Fitting a nanobody to the helical face of an LprI domain

The target, a lysozyme inhibitor LprI N-terminal domain-containing protein from Acinetobacter, poses a problem of mixed chemistry. Its helices display greasy, flexible methionines among glutamines and charged side chains, and a binder has to cover the former without stranding the latter away from water.

Target sequence: MKLKRSVFLFCSVMMSLAHAEVLTQTDYDQQIQHHMQIIQQTKAVLDEPNSKADANQQSQAFCDRLNAYEQIAKLSKDNANLEMASIMLMASQSFLDKQKARLGGSGMTAEVFCAGKIKQ

Starting nanobody: EVQLVESGGGLVQPGRSLTLSCAASGSISDLNVDGWYRQAPGKQRELVAAIWNEFTYYADSVKGRFTISRDNAKNSIYLQMNSLRPEDTALYYCARKPLLSPGLRYWGQGTQVTVSS

Modelled complex:
């Protein structure tokens, strides 16, 4: 009873507030680094002409890349006063807008295409 | 170790143009944000322009007058400065921010731009 009550109250409230919290420059830089590393890892699958990735690996890498740019945009928007946040937001949002247009032209959304592939 | 070397500064009259160049020892990539900063006497260093991929950022004070660009083959970053004003007088620094290395930034030595009659 105590564990169940404490876990639900703290997890729900803390998770919501943590996503909205302003970061230090050091923490922002580290989170940007994390998502940039994910983006870098997708290049071997998506960008190399000689990639041997199958369709599932390509779909997973695309969705990983999409989510990484979404996180960069969110972090940068929430921390607009930090160094580099403006250019990181503009670039990541431009990427996301291009992907939304590509998927919309096929009648698809990122939520549908990436269902079950994005981790938070 | 990335080395950044600026050139192209000088004394110019108001309304004239200059092009600053920055030669980098490391390759240009989407893993770096490259930029130009300036510091006028008695002021804090400020970001003037930055480039990441095809995307650019400009401080409001230079929008429409300055253009940042890069040449991947030459590992060089440029700042085209048009319609120069006396308030653009500063030491201009090229900088590189590696996105995979938090807390790290590379700086050049700076090149002086003086806009005066």
């Amino acid at each position: 009873m105590k564990l169940k009550r404490s876990v639900f109250l703290f997890c729900s409230v803390m998770m919501s507030l943590a996503h909205a919290e302003v970061l230090t420059q050091t923490d922002y830089d580290q989170q940007i680094q994390h998502h940039m590393q994910i983006i870098q890892q997708t290049k071997a699958v998506l960008d190399e002409p000689n990639s041997k990735a199958d369709a599932n690996q390509q779909s997973q890498a695309f969705c990983d890349r999409l989510n990484a740019y979404e996180q960069i945009a969110k972090l940068s928007k929430d921390n607009a006063n930090l160094e580099m946040a403006s250019i990181m937001l503009m670039a990541s949002q431009s990427f996301l807008d291009k992907q939304k247009a590509r998927l919309g032209g096929s009648g698809m959304t990122a939520e549908v295409f990436c269902a079950g592939k994005i981790k938070q | 170790e990335v080395q950044l070397v600026e050139s192209g500064g000088g004394l110019v009259q108001p309304g004239r143009s200059l092009t600053l160049s920055c030669a980098a020892s490391g390759s240009i990539s989407d893993l770096n944000v490259d930029g130009w900063y300036r510091q006028a006497p008695g002021k804090q260093r400020e970001l003037v322009a930055a480039i990441w991929n095809e995307f650019t950022y400009y401080a409001d004070s230079v929008k429409g007058r300055f253009t940042i660009s890069r040449d991947n083959a030459k590992n060089s970053i440029y700042l085209q400065m048009n319609s120069l004003r006396p308030e653009d007088t500063a030491l201009y620094y090229c900088a590189r921010k590696p996105l995979l290395s938090p807390g790290l930034r590379y700086w050049g030595q700076g090149t002086q731009v003086t806009v005066s009659s």

All structures here are computed, and every outcome comes from comparing predicted interfaces rather than from measurement. Numbering runs sequentially along each chain, not by an antibody scheme. Mutations are always in the nanobody, and each variant is compared with the parent sequence, the best design so far.

What does Val33Ile do in CDR1, where valine rests against the target's Met84 and Ile87?

Prediction: It scores above the start and becomes the parent sequence. Ile33 touches Met84 and Met88, while the binder's Ala50 gains Met84 and its Leu99 loses Met88. The extra carbon probably improves the fit in this setting.

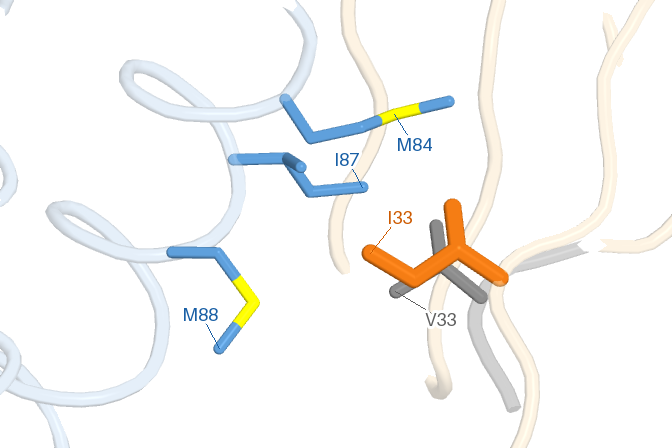
Val33Ile, with the old side chain gray, the new one orange, and target Met84, Ile87 and Met88 blue. These views use one predicted model apiece and draw its polar contacts as dashes; only those that persist from model to model count as bonds in the text.

How does Trp52Tyr + Tyr57Asp fare in CDR2? The tryptophan contacts target Met36, Ile87, Met88 and Ala91, and the tyrosine lies against Ser86.

Prediction: Predicted affinity rises, and both mutations are kept. Tyr52 gives up only Met36, while Asp57 hydrogen-bonds to Ser86 and touches Met90. The binder's Ile33 and Leu99 pick up Ile87 and Met88, respectively. Either the new bond or the repacking could be responsible.

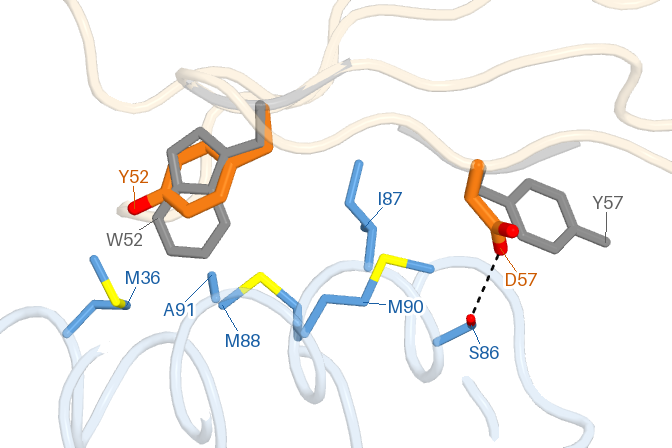
Trp52Tyr + Tyr57Asp with target Met36, Ser86, Ile87, Met88, Met90 and Ala91.

What about Leu31Phe + Pro102Ala? The leucine touches target Gln40, and the CDR3 proline meets Asp29, Gln30 and Gln33.

Prediction: The pair outperforms in silico and is carried forward. Phe31 spans Met36, Gln40 and Lys43, while Ala102 keeps proline's partners and adds a backbone hydrogen bond to Gln33. Broader packing, a freer backbone or both may help.

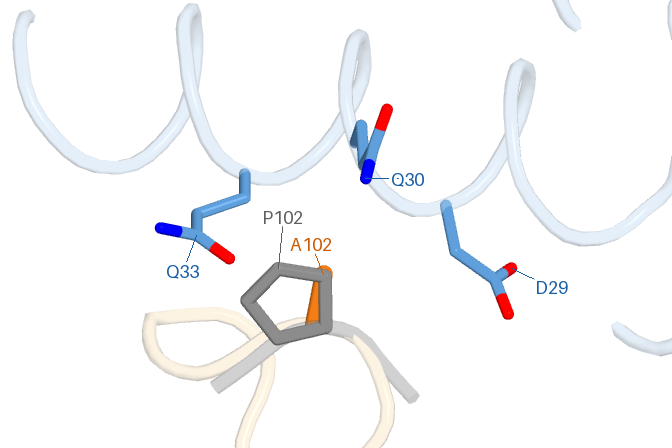
Pro102Ala beside target Asp29, Gln30 and Gln33.

What happens with Leu100Tyr, where the CDR3 leucine lies across target Met36, Gln37 and Gln40?

Prediction: It scores far below the parent sequence. A backbone hydrogen bond to Gln37 replaces that packing, and the binder's Ala102 loses its Asp29 contact and Gln33 bond. The bulky ring seems to unseat the loop.

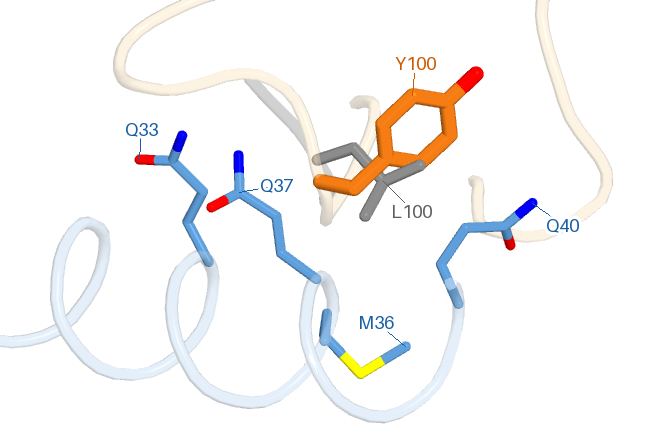
Leu100Tyr with target Gln33, Met36, Gln37 and Gln40.

How does Phe55Leu + Ala102Thr compare? In CDR2, Phe55 covers target Ile87, Met90, Ala91 and Ser94, while Ala102 sits against Asp29, Gln30 and Gln33.

Prediction: It is predicted to bind much worse. Leu55 holds only Met90 and Ala91, and Thr102 only Gln30, without the backbone bond. Thinner packing at both sites is the likely cost.

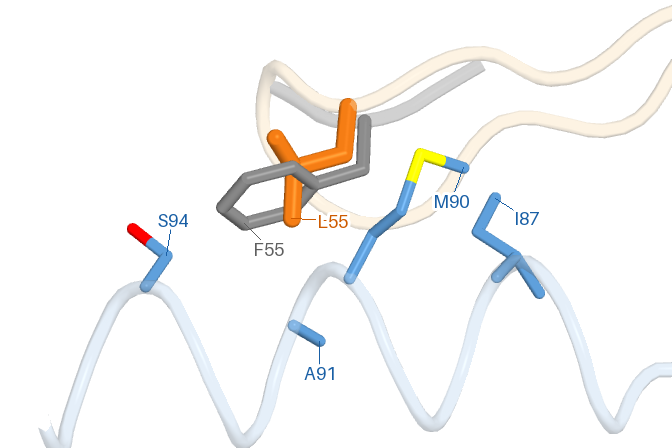
Phe55Leu against target Ile87, Met90, Ala91 and Ser94.

What follows from Asp57Asn + Ala102Tyr, which changes residues hydrogen-bonded to target Ser86 and Gln33, respectively?

Prediction: Predicted affinity falls sharply. Both bonds vanish, as Asn57 merely grazes the target and Tyr102 shifts to Thr26 and Gln30. Neutral asparagine may be a poorer partner for serine, and tyrosine may be too large for alanine's spot.

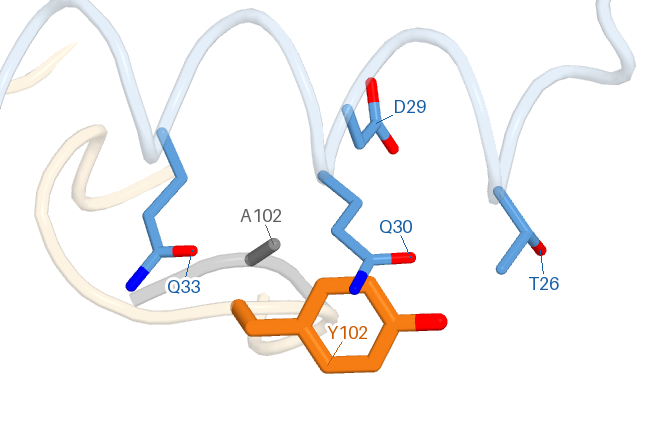
Ala102Tyr near target Thr26, Asp29, Gln30 and Gln33.

What does Asp30Glu + Arg105Lys do, given salt bridges from the aspartate to target Lys43 and from the arginine to Glu83?

Prediction: It scores about level, and the parent sequence stays. Both bridges survive, and Glu30 also leans on Lys43. Keeping the charges appears to be enough.

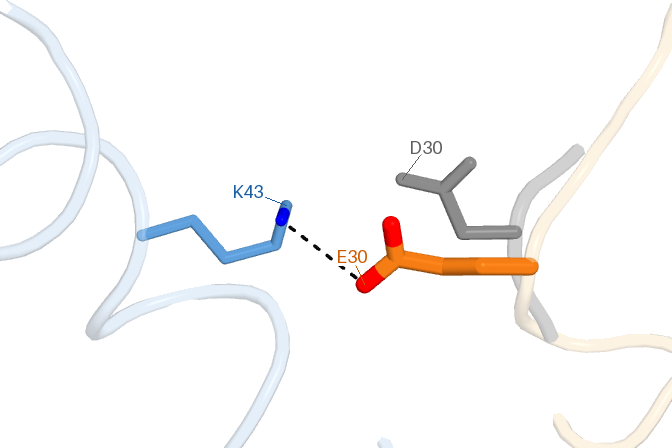
Asp30Glu beside target Lys43.

And Glu54Val + Phe55Pro? Glu54 forms a salt bridge with target Lys98, next to Phe55 and its patch from Ile87 to Ser94.

Prediction: This variant comes out far behind in the prediction. Val54 finds no lasting partner, and Pro55 loses Ile87 and Ser94. The missing charge, the missing ring and proline's rigid backbone could all contribute.

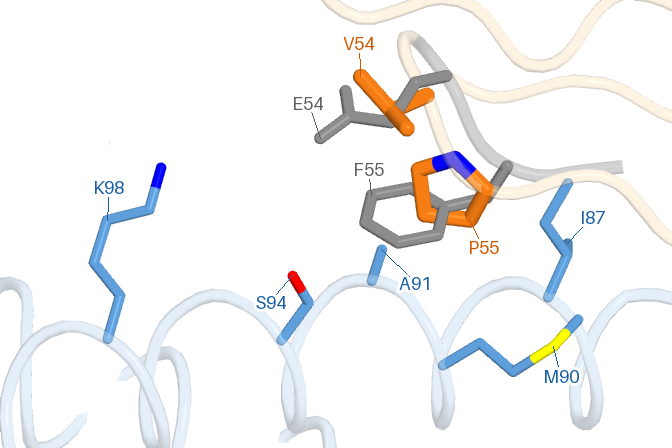
Glu54Val + Phe55Pro with target Ile87, Met90, Ala91, Ser94 and Lys98.

What comes of Tyr52Leu + Leu99His? Tyr52 rests on target Ile87, Met88 and Ala91, while Leu99 in CDR3 links Met36 and Met88.

Prediction: It underperforms by a wide margin in silico. Leu52 keeps the same partners, but His99 only brushes Met36 and Gln40. A polar ring plausibly suits the methionines poorly, although losing the tyrosine may also matter.

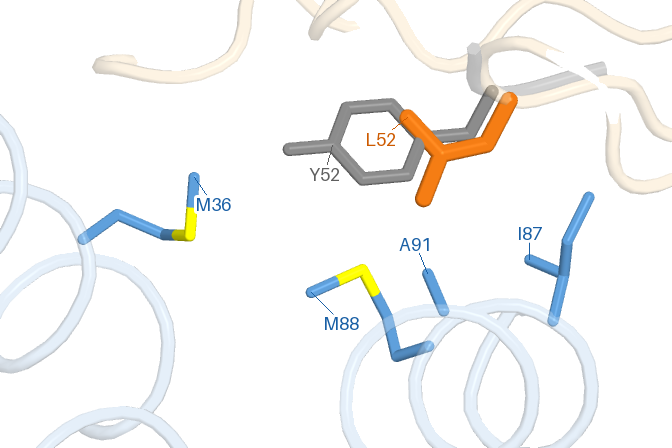
Tyr52Leu among target Met36, Ile87, Met88 and Ala91.

How does Glu54Thr + Ala102Leu do, altering the partner of target Lys98 and the alanine beside Asp29, Gln30 and Gln33?

Prediction: It scores below the parent sequence. Thr54 makes no stable contact, and Leu102 retains Gln30 and Gln33 but loses Asp29 and the backbone bond. The two lost polar links may explain the drop.

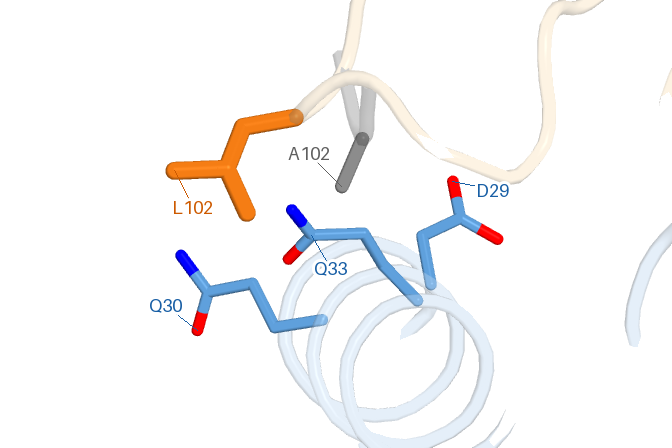
Ala102Leu with target Asp29, Gln30 and Gln33.

What does Leu100His change at leucine's seat on target Met36, Gln37 and Gln40?

Prediction: Predicted affinity falls. His100 still touches Met36 and Gln40 and makes a backbone hydrogen bond to Gln37, yet the binder's Ala102 loses its packing. The cost may therefore arise further along the loop.

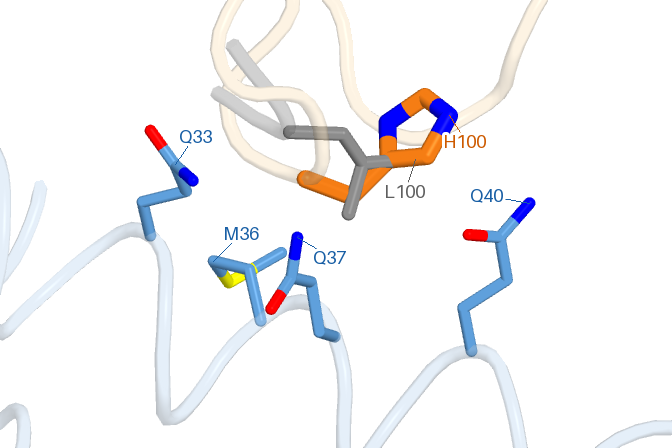
Leu100His beside target Gln33, Met36, Gln37 and Gln40.

Where does Phe55Val + Ala102Leu land, replacing the ring over target Ile87, Met90, Ala91 and Ser94 and the alanine bonded to Gln33?

Prediction: It is predicted to bind worse. Val55 reaches only Met90 and Ala91, and Leu102 again lacks Asp29 and the backbone bond. Valine may be too short for one site and leucine too long for the other.

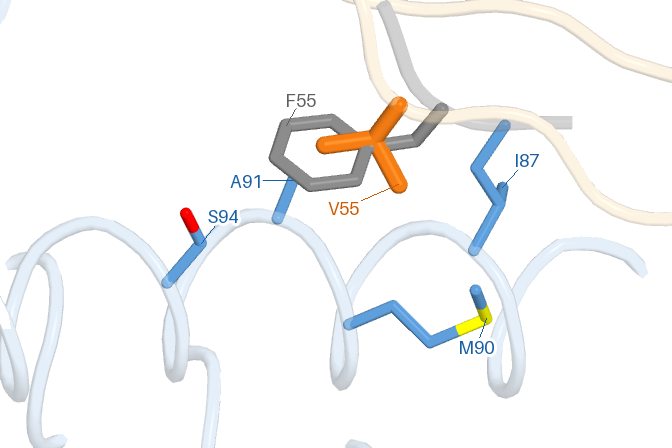
Phe55Val against target Ile87, Met90, Ala91 and Ser94.

What about Phe31Val + Ile33Leu? Phe31 contacts target Met36, Gln40 and Lys43, and Ile33 contacts Met84 and Met88.

Prediction: The pair comes out behind in the prediction. Val31 hardly reaches Met36 and Gln40, while Leu33 trades Met88 for Ile87. Reduced coverage by CDR1 is a reasonable explanation.

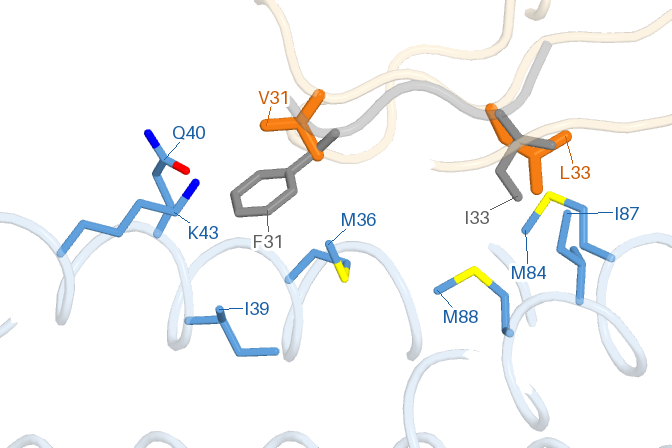
Phe31Val + Ile33Leu with target Met36, Gln40, Lys43, Met84, Ile87 and Met88.

How does Leu100His + Ser101Ile fare, with the leucine on target Met36, Gln37 and Gln40 and the serine just skimming Gln33?

Prediction: It underperforms in silico. Both positions keep their contacts, but the binder's Ala102 loses Asp29 and Gln30, and its Ile33 loses Met88. The damage looks indirect.

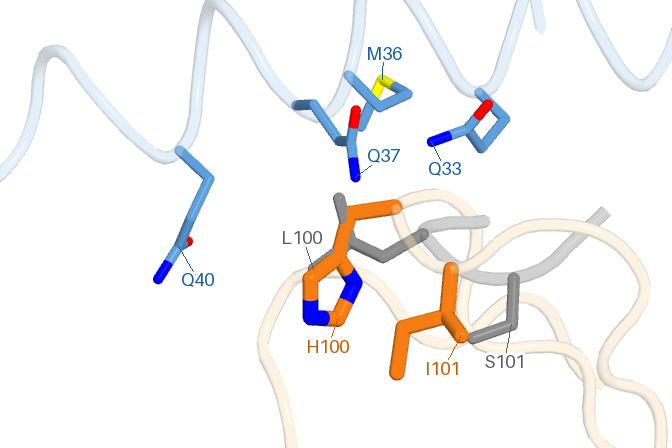
Leu100His + Ser101Ile near target Gln33, Met36, Gln37 and Gln40.

What happens with Ile33Val + Asn53Gln, where the isoleucine touches target Met84 and Met88 and the asparagine has no regular partner?

Prediction: Predicted affinity is about unchanged, and neither mutation is kept. Val33 touches only Met84, and Gln53 stays free. The contacts do not explain why valine is now tolerated, but isoleucine's earlier advantage may depend on the surrounding sequence.

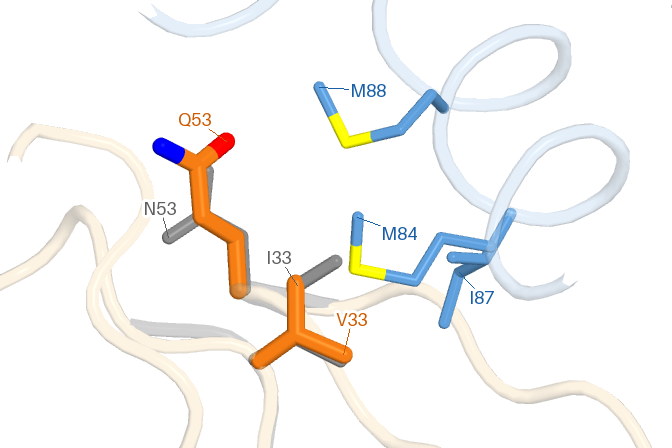
Ile33Val + Asn53Gln with target Met84, Ile87 and Met88.

What does Ser29Thr + Asn53Gln do at two loop positions without consistent target contacts?

Prediction: It roughly ties with the parent sequence, which is retained. Thr29 remains unengaged and Gln53 only grazes target Ala91, so both probably lie at the margin of the interface.

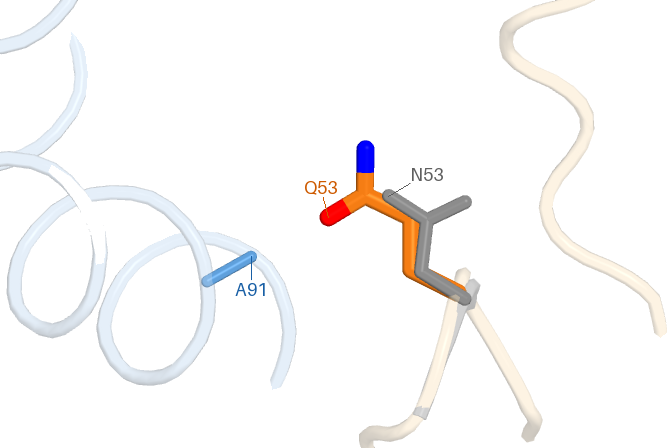
Asn53Gln near target Ala91.

And Phe31Val + Thr56Tyr? The phenylalanine lies on target Met36, Gln40 and Lys43, while the threonine lightly brushes Ile87 and Met90.

Prediction: It scores below the parent sequence. Val31 makes only glancing contact, Tyr56 adds no packing, and the binder's Tyr37 loses its hydrogen bond to target Glu83. Suspicion again falls on removing Phe31, though that change is not isolated.

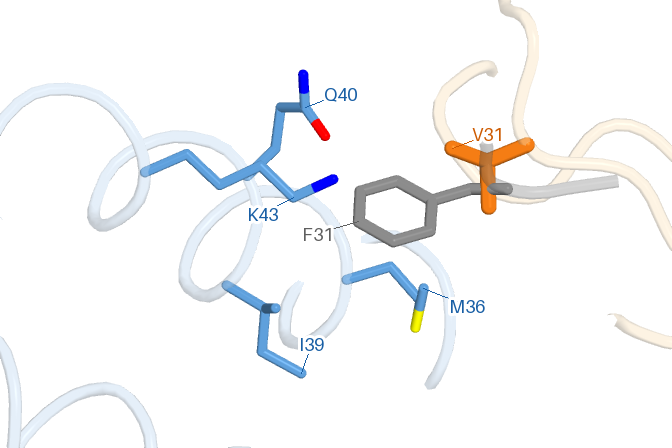
Phe31Val beside target Met36, Ile39, Gln40 and Lys43.

How does Phe31Asp + Lys97Tyr compare, changing that same ring and the CDR3 lysine that forms a salt bridge with target Asp29?

Prediction: It is predicted to bind worse. Asp31 scarcely meets the ring's former partners and forms no bridge to Lys43. Tyr97 hydrogen-bonds to Asp29 and packs against it and Met84, apparently too little to offset the lost ring and charge pair.

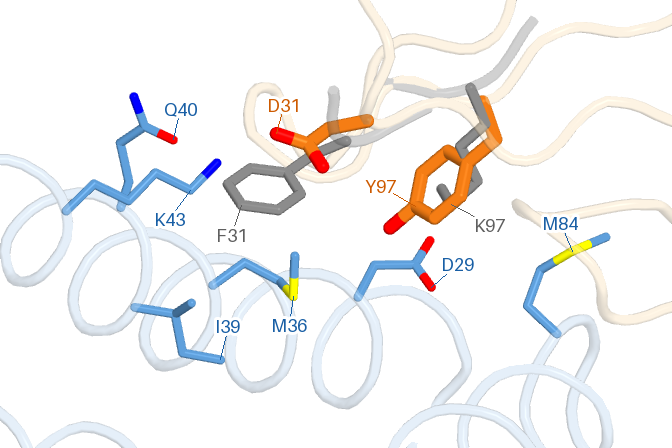
Phe31Asp + Lys97Tyr with target Asp29, Met36, Gln40, Lys43 and Met84.

The best design overall carries Leu31Phe + Val33Ile + Trp52Tyr + Tyr57Asp + Pro102Ala. It scores far above the starting nanobody, and its interface is predicted with confidence.

Final sequence: EVQLVESGGGLVQPGRSLTLSCAASGSISDFNIDGWYRQAPGKQRELVAAIYNEFTDYADSVKGRFTISRDNAKNSIYLQMNSLRPEDTALYYCARKPLLSAGLRYWGQGTQVTVSS

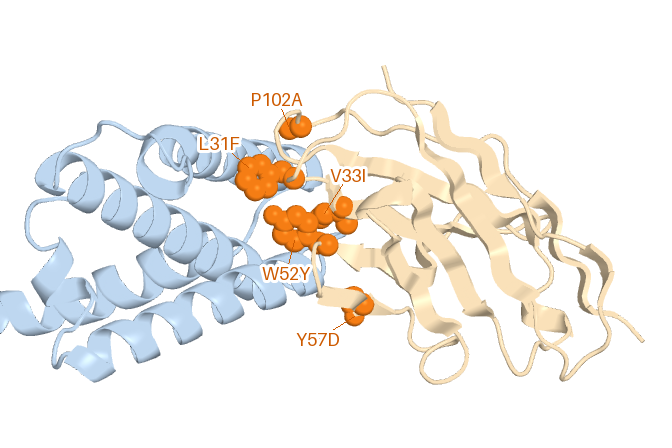
The final complex, with the target pale blue, the binder pale orange and side chains that differ from the start as orange spheres.

Against this target, the predictions favor broad hydrophobic coverage of the helices. On the binder, that means aromatic rings at 31, over target Met36, Gln40 and Lys43, and at 55, over Ile87, Met90, Ala91 and Ser94. It also means leucines at 99 and 100 around target Met36, tyrosine at 52, and isoleucine or perhaps valine at 33 against Met84.

Around that core, they favor matched polar partners: binder Asp30 or Glu30 with target Lys43, Glu54 with Lys98, Asp57 with Ser86, Lys97 with Asp29, and Arg105 or Lys105 with Glu83. A small alanine at 102 appears to let the backbone bond to target Gln33.

They disfavor shrinking the rings at 31 and 55, putting polar rings at 99 or 100, enlarging 102, and removing the charges at 54, 57 or 97. Of these warnings, only the one for position 100 rests on single mutations, and the others are inferred from paired changes.